The starting design was a 126-residue nanobody (VHH) modelled against an ATPase from Bacillota, possibly just one domain of that protein.

Target sequence: MNNRNETRYFQVALTTLDENVLARELRPLKEIRDSYPKYLLTMDTFNKDANYDGIQKKNILDWLLEKD

Starting design: QVQLQESGGGLVQAGGSLRLSCAASGSLSSFNIMGWYRQAPGKEREFVAGILNVGNTMYADSVKGRFTISRDNAKNTVYLQMNSLKPEDTAVYYCAVRDFEPVGDTGVYRYAPDYWGQGTQVTVSS

A model of the two together, with the target as the first chain:
């Protein structure tokens, strides 16, 4: 039986309303060069489903409500 | 590596209150979410409430205004104050930790294994 590889990367930004904060929090994810999924976890609902060059924004509550 | 122990469940009349506690033994990372899920007979496990280690809280709509989650980071303990209980709240309540592992010195995280308690029964009689 093969082990599951669920490599996914996360950054946390409690809010994305400040453009400079957003850029700063995205930068470490952009520096990872592999193709594994990358997520920005936030508490706000601003631009809830935004995608930043392949980095998927996720509201933390919505993420916790998802079934695995 | 992390073990969770729930306490505080029991039988209570509708309108009553209970306070659940869950103590984590072991070390959590710098980013984690502690919380509570519940499972009633014949239903799927559902999210109830969660709290980030920095204090932000989240609640399922069905419990907002009635339940309050809190944590004591020094004790690695999460609490669920359940007020105005209804028979529909009857379930096994599970403490859970969504932990995230730092990826080297990159400043980002990946999943660590989730941790689950054994569950504590809450029964609300009408």
């Amino acid at each position: 039986m093969n082990n599951r590889n669920e490599t996914r990367y996360f950054q946390v930004a409690l809010t994305t309303l400040d453009e400079n904060v957003l850029a700063r929090e995205l930068r470490p994810l952009k520096e990872i060069r592999d193709s594994y999924p990358k997520y920005l976890l936030t508490m706000d609902t601003f631009n809830k489903d935004a995608n930043y060059d392949g980095i998927q924004k996720k509201n933390i509550l919505d993420w916790l409500l998802e079934k695995d | 590596q992390v073990q969770l122990q729930e306490s505080g469940g029991g039988l209570v009349q509708a309108g009553g209150s209970l306070r659940l506690s869950c103590a984590a033994s072991g070390s959590l990372s710098s980013f984690n979410i502690m919380g509570w899920y519940r499972q009633a007979p014949g239903k799927e496990r559902e999210f109830v409430a969660g709290i980030l280690n920095v204090g932000n809280t989240m609640y399922a709509d069905s419990v907002k205004g009635r339940f309050t989650i809190s944590r004591d980071n020094a004790k690695n303990t999460v609490y669920l104050q359940m007020n105005s209980l209804k028979p529909e709240d009857t379930a096994v309540y599970y403490c859970a930790v969504r932990d995230f592992e730092p990826v080297g010195d990159t400043g980002v995280y990946r999943y660590a294994p989730d941790y689950w308690g054994q569950g504590t029964q809450v029964t609300v009689s009408s």

Residues are numbered sequentially along each chain, not by an antibody scheme. All structures and outcomes here were computed, not measured, with each mutation judged from a predicted complex.

The binder covered two neighbouring surfaces. Its I33, F47, L52 and M58 lay against a greasy target helix bearing I60, L61, L64 and L65, and its E44 formed a salt bridge with the target's K67. Its CDR3 followed a target strand, pairing backbones between binder Y109 and target F10, while binder F100 nestled among the target's F10, L41 and W63. Each variant was built on the best design so far, called the parent.

## Variant 1: Y111F

The binder's Y111 rested against the target's R8, F10 and W63 and hydrogen-bonded to W63. The Y111F change seemed to do nothing for predicted binding. The ring kept those neighbours and also reached the target's R4, but lost the hydrogen bond, suggesting that the hydroxyl contributed little. The parent was kept.

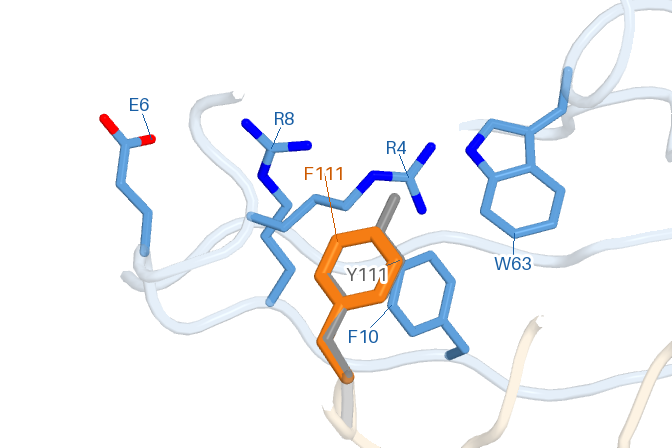
Y111F near the target's R8, F10 and W63, with the old side chain gray, the new one orange and target residues blue. Each close-up shows one of several predicted models, with close polar atoms joined by dashes; the discussion ignores those that don't recur across predictions.

## Variant 2: F100Y, R110L, Y111F

Alongside Y111F, this variant changed the binder's F100, set among target F10, L41 and W63, and R110, which grazed target R8 and F10. In the model, the trio appeared to compromise binding severely, and no reliable pose emerged. Since Y111F alone had been harmless, suspicion fell on the other two. A hydroxyl at 100 may be hard to bury.

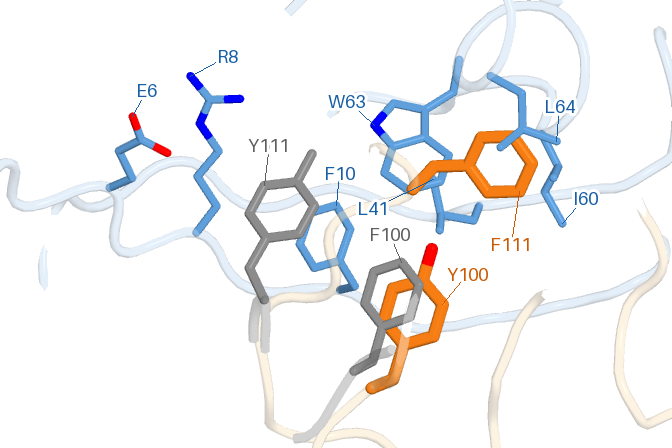
Y111F and F100Y, overlaid on the parent's pose, near the target's F10, L41 and W63.

## Variant 3: I33V, N56D, V108I

The binder's I33 touched target L64, N56 touched target M43, and V108 touched target P28 and L29. Grafting I33V, N56D and V108I onto the parent loosened its predicted grip. The binder's placement became uncertain, leaving the cause open, though a charge beside the oily M43 was one candidate.

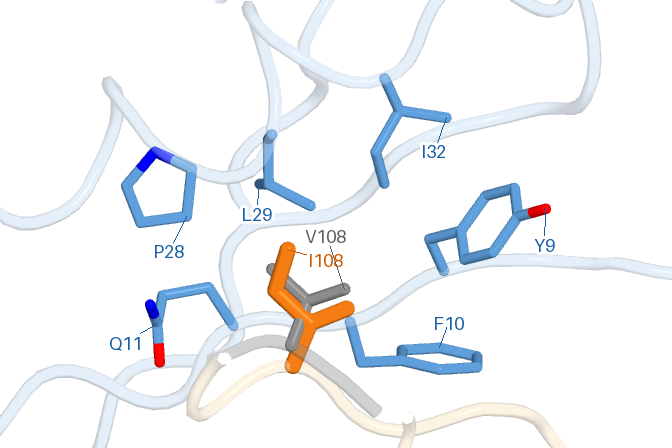
V108I near the target's P28, L29 and I32.

## Variant 4: F31M, R98H, G107W

The binder's F31 leaned on target V12, R98 brushed target W63 and L64, and the G107 backbone hydrogen-bonded to target Q11. The variant was expected to bind about as well as the parent, which stayed. M31 still met V12, H98 reached target K67, and W107 only skimmed the strand. K67 traded its salt bridge from binder E44 to D114, so gains and losses may have cancelled.

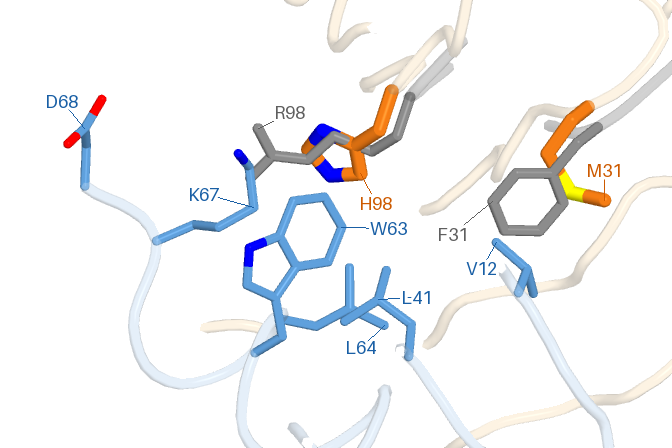
R98H and F31M near the target's V12, W63, L64 and K67.

## Variant 5: Y59L

The binder's Y59 made only glancing contact with target L61. Once Y59L was introduced, the modelled interaction persisted essentially unaltered. Leucine was just as peripheral, which probably explained the indifference.

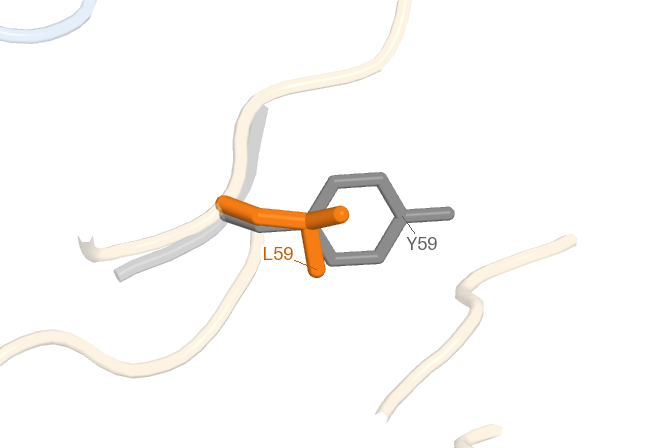
Y59L, with no target residue close enough to be drawn.

## Variant 6: F31L, T106D, Y111D

Here the binder's F31 lay on target V12, T106 grazed target P28, and Y111 met target R8, F10 and W63. Together, the mutations seemed to make little difference to predicted binding. L31 kept V12. D111 lost W63 but gained a salt bridge and backbone pairing with R8, while D106 settled against P28, near the like charge of target E31. Attraction and repulsion may have balanced, and the parent stood.

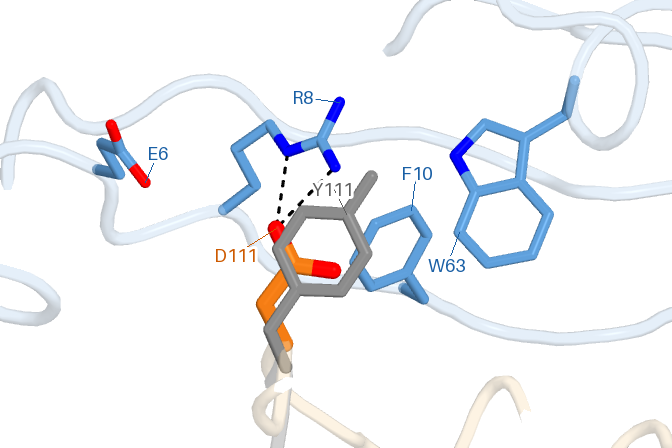
Y111D near the target's R8, F10 and W63.

## Variant 7: F31S, I33L, G107L

These mutations replaced the binder residues touching target V12, L64 and Q11, respectively. By the calculation, they appeared to compromise binding, and the pose was unresolved. Methionine and leucine had been tolerated at 31, so small, polar serine may have covered V12 poorly, though the other mutations could equally have been responsible.

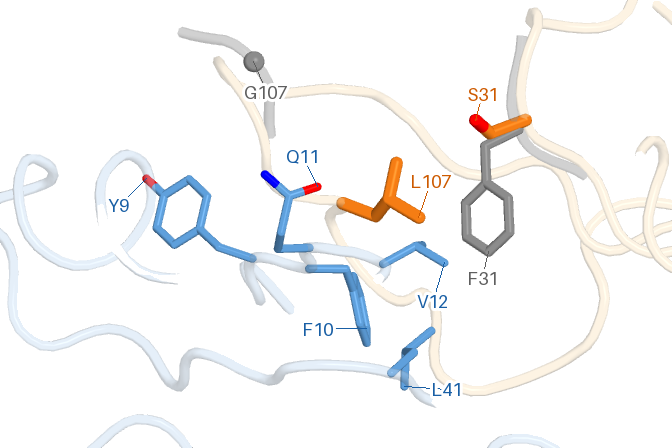
G107L and F31S, overlaid on the parent's pose, near the target's Q11 and V12.

## Variant 8: Y109F

The binder's Y109 held target F10 through a backbone hydrogen bond. Grafting Y109F onto the parent left its predicted grip about the same. That bond, which needs no hydroxyl, survived. Nearby, binder Y111 paired with the target's R8 backbone but let go of W63, a rearrangement with no evident net benefit.

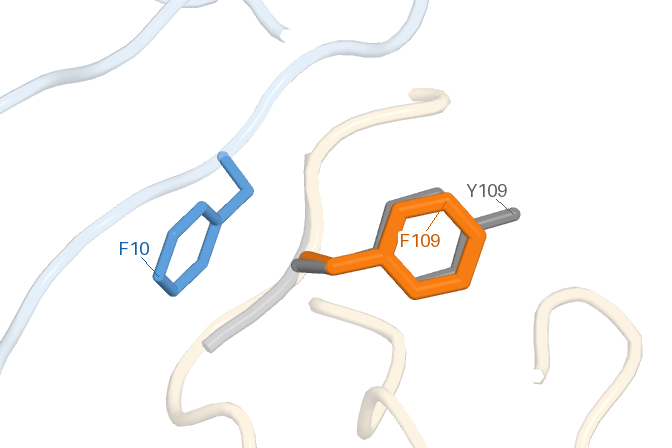
Y109F beside the target's F10.

## Variant 9: M58Q

The binder's M58 lay among the target's M43, I60, L61 and L64. The M58Q variant was expected to bind less tightly than the parent, and it could not be placed with confidence. Glutamine is close to methionine in size, so the likely problem was a polar amide on a hydrophobic patch.

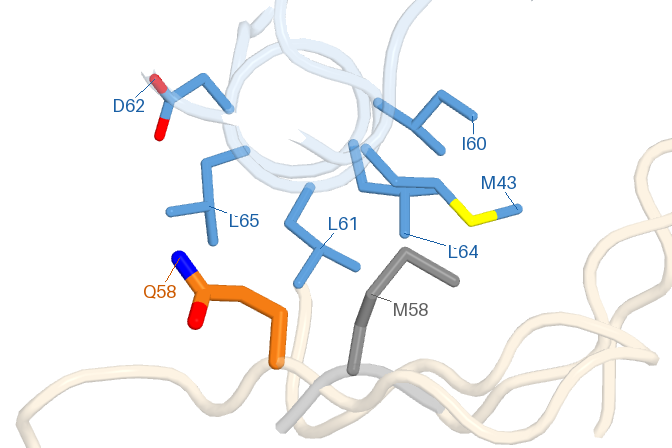
M58Q near the target's M43, I60, L61 and L64.

## Variant 10: M58V

The same methionine, spanning target M43 and the helix, was next shortened to valine. With M58V in place, the computed interaction held roughly steady, and the parent was retained. Valine reached only M43. Taken with M58Q, this suggested that nonpolar character mattered more here than length.

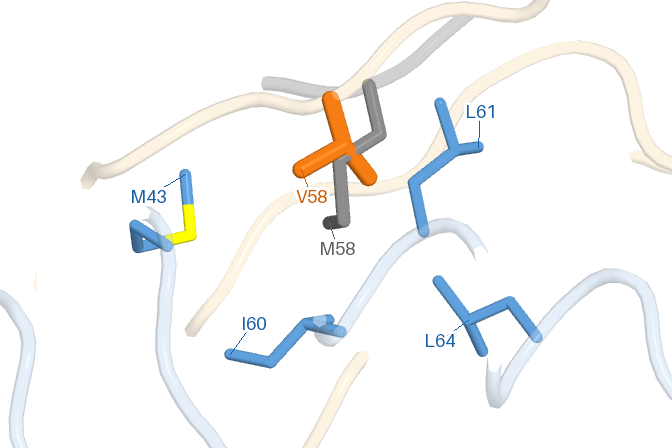
M58V near the target's M43, I60, L61 and L64.

## Variant 11: R98D

The binder's R98 only brushed target W63 and L64. The R98D change seemed to help predicted binding, and this variant became the parent. D98 formed a salt bridge with target K67, as did binder D114, while E44 lost its own. The D114 bridge had brought no net gain in variant 4, so the benefit probably came from replacing a positive charge near the lysine with a negative one.

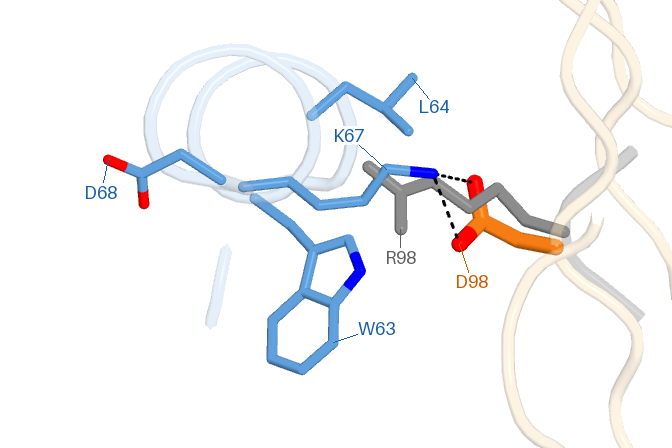
R98D near the target's W63, L64 and K67.

## Variant 12: Y59Q, G107T, V108M

In the new parent, binder Y59 grazed target L61, G107 bonded to target Q11, and V108 sat against target P28, L29 and I32. In the prediction, the three mutations appeared to compromise binding. Q59 made no lasting contact, T107 bonded to Q11, and M108 kept valine's partners. Binder F31 slipped off target L41, but the contacts offered no clear explanation.

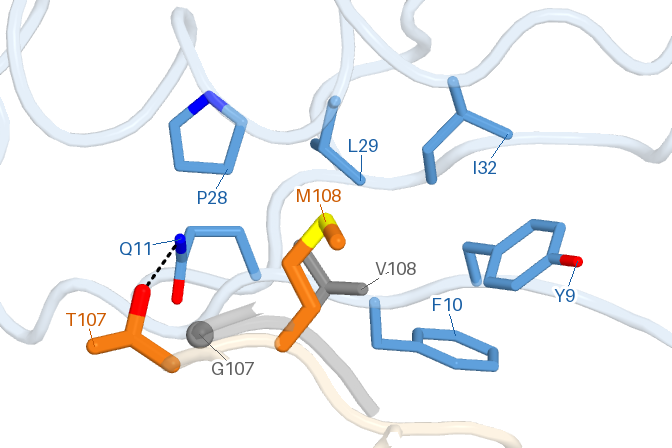
V108M and G107T near the target's Q11, P28, L29 and I32.

## Variant 13: L52K, F100L, Y109R

The binder's L52 touched target I60, F100 touched target F10 and L41, and Y109 paired with the F10 backbone. Grafting on these mutations greatly loosened the modelled grip, leaving no dependable pose. A charge against I60 and the loss of the ring at 100 were plausible causes, but their effects could not be separated from that of Y109R.

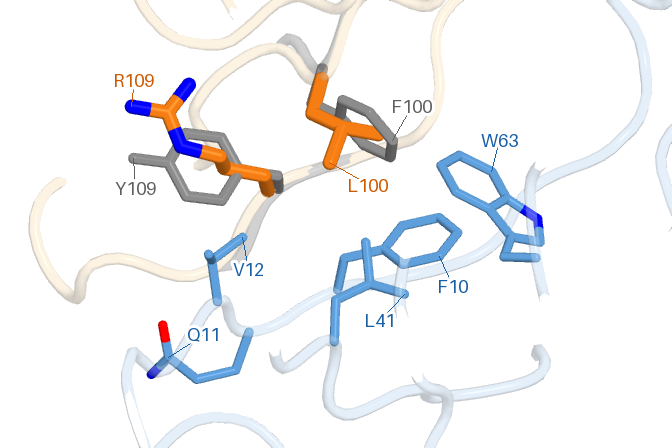
F100L and Y109R near the target's F10, V12 and L41.

## Variant 14: V103I, G107Y, Y109L

The binder's V103, G107 and Y109 lined the target strand at Y9, Q11 and F10, respectively. This variant was expected to bind less tightly than the parent. I103 and L109 preserved their contacts, but Y107 lost the Q11 bond, and binder F31 left target L41. The Q11 bond had also vanished without penalty in variants 4 and 8, so its loss was an unconvincing explanation.

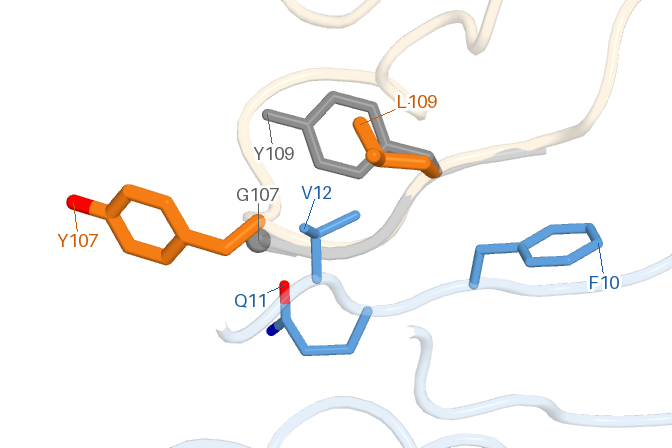
Y109L and G107Y near the target's F10, Q11 and V12.

## Variant 15: D99L, Y111F, P113D

The binder's D99 and P113 had no steady target contact, while Y111 now paired with the target's R8 backbone and leaned on F10. Once the three mutations were introduced, the predicted interaction strengthened greatly, and all were carried into a new parent.

F111 added contact with target W63, binder D98 hydrogen-bonded to W63, and binder R45 bonded to the target's D68 backbone. L99 and D113 still made no steady contact. Because Y111F alone had been neutral in the starting design, the other two may have helped by reshaping CDR3, but no single mutation could be credited.

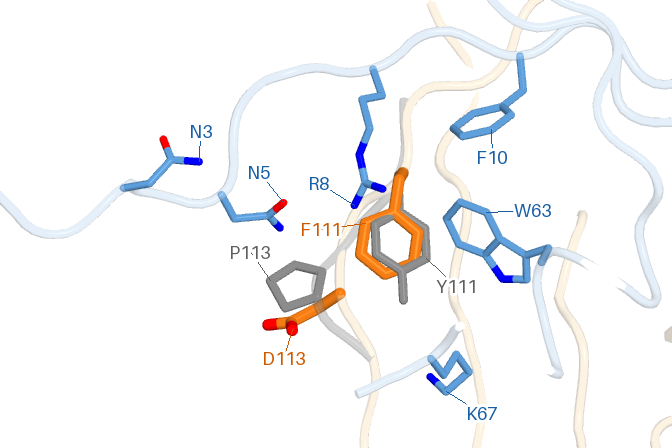
Y111F and P113D near the target's R8, F10, W63 and K67.

## Variant 16: G50S, D98N, F111I

The binder's G50 skimmed target L64, D98 engaged target W63 and K67, and F111 lay along target R8, F10 and W63. These changes seemed to hurt predicted binding badly, and no trustworthy pose remained. Asparagine cannot form a salt bridge, isoleucine lacks a flat ring, and serine might crowd L64. Any of these could have contributed.

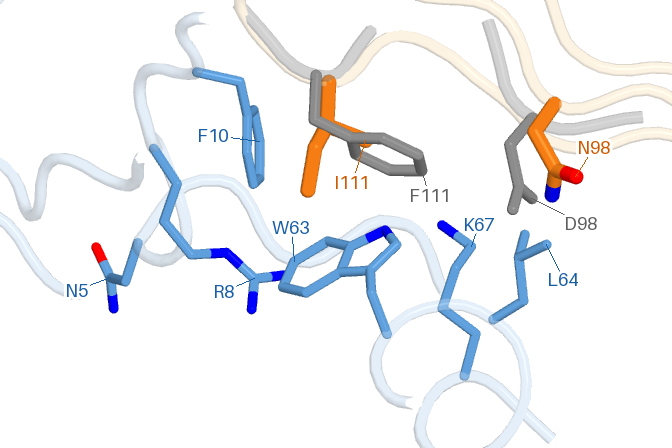
F111I and D98N near the target's F10, W63 and K67.

## Variant 17: N56F, Y59F, F111N

The binder's N56 touched target M43, Y59 grazed target L61, and F111 covered target F10 and W63. In the model, the combination appeared to compromise binding. F56 added target L14, and F59 remained marginal. N111 kept the backbone pairing with target R8 but left both aromatics, and binder D98 lost its bond to W63. Those losses may have outweighed the new contacts.

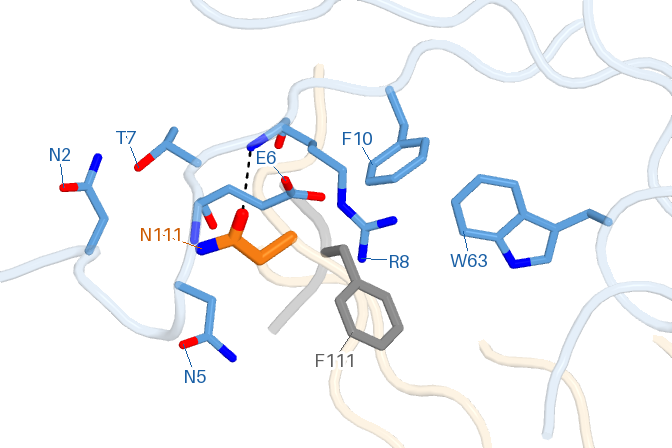
F111N near the target's T7, R8, F10 and W63.

## Variant 18: F111W

The binder's F111, against target F10 and W63, was enlarged on its own. Grafting F111W onto the parent loosened its predicted grip. Tryptophan kept those partners and bonded to the target's R4 backbone, but binder F31, Y37 and D98 lost links to target L41, L64 and W63, respectively. The bigger ring probably nudged the binder out of position.

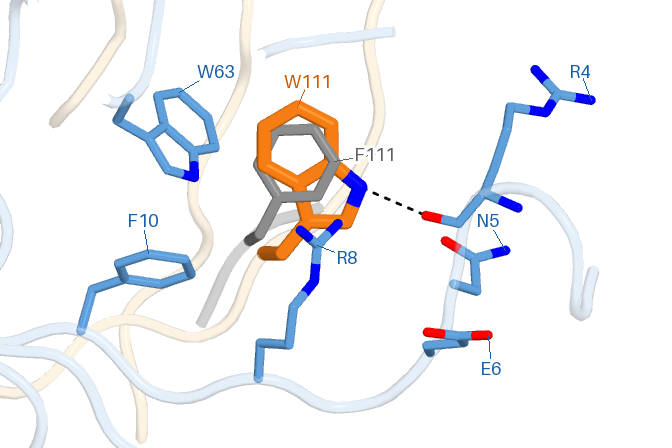
F111W near the target's R4, R8, F10 and W63.

## The best design

Variant 15, carrying R98D, D99L, Y111F and P113D, was the best overall. It was predicted to bind far better than the starting design, although its modelled interface was only moderately confident.

Final design: QVQLQESGGGLVQAGGSLRLSCAASGSLSSFNIMGWYRQAPGKEREFVAGILNVGNTMYADSVKGRFTISRDNAKNTVYLQMNSLKPEDTAVYYCAVDLFEPVGDTGVYRFADDYWGQGTQVTVSS

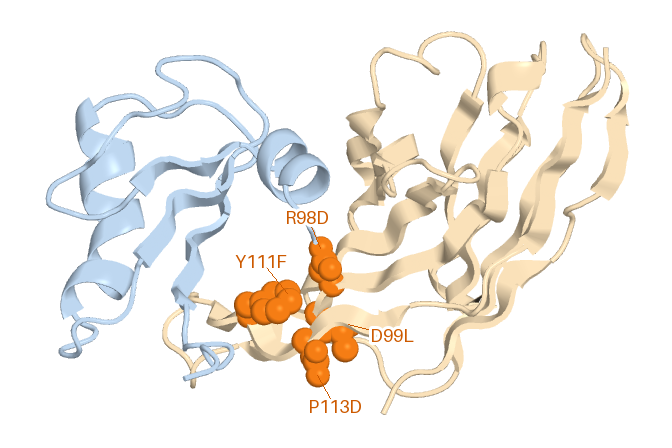
The whole final complex, with the target pale blue, the binder pale orange and the side chains that differ from the start as orange spheres.

## What this target wants

The predictions favored hydrophobic cover for the target's helix, supplied by binder I33, F47, L52 and M58. At 58, a shorter nonpolar side chain was tolerated and a polar one was not. They also favored negative charge near target K67, most clearly aspartate at binder 98, with D114 alongside.

Along the target strand, the best model paired backbones through binder 109 and 111 and set phenylalanines at 100 and 111 against target F10 and W63. Both replacements at 100 fared very poorly, though always with other mutations. Position 111 was permissive early on, but in the best design tryptophan was disfavored, as were combinations containing isoleucine or asparagine. Binder F31, V103 and V108 added nonpolar contacts, and L99 and D113 belonged to the favored combination despite having no steady target contact.

The predictions argued against polar or charged groups on the helix's greasy face, giving up the charge at 98, and adding bulk at 111 merely to gain contacts.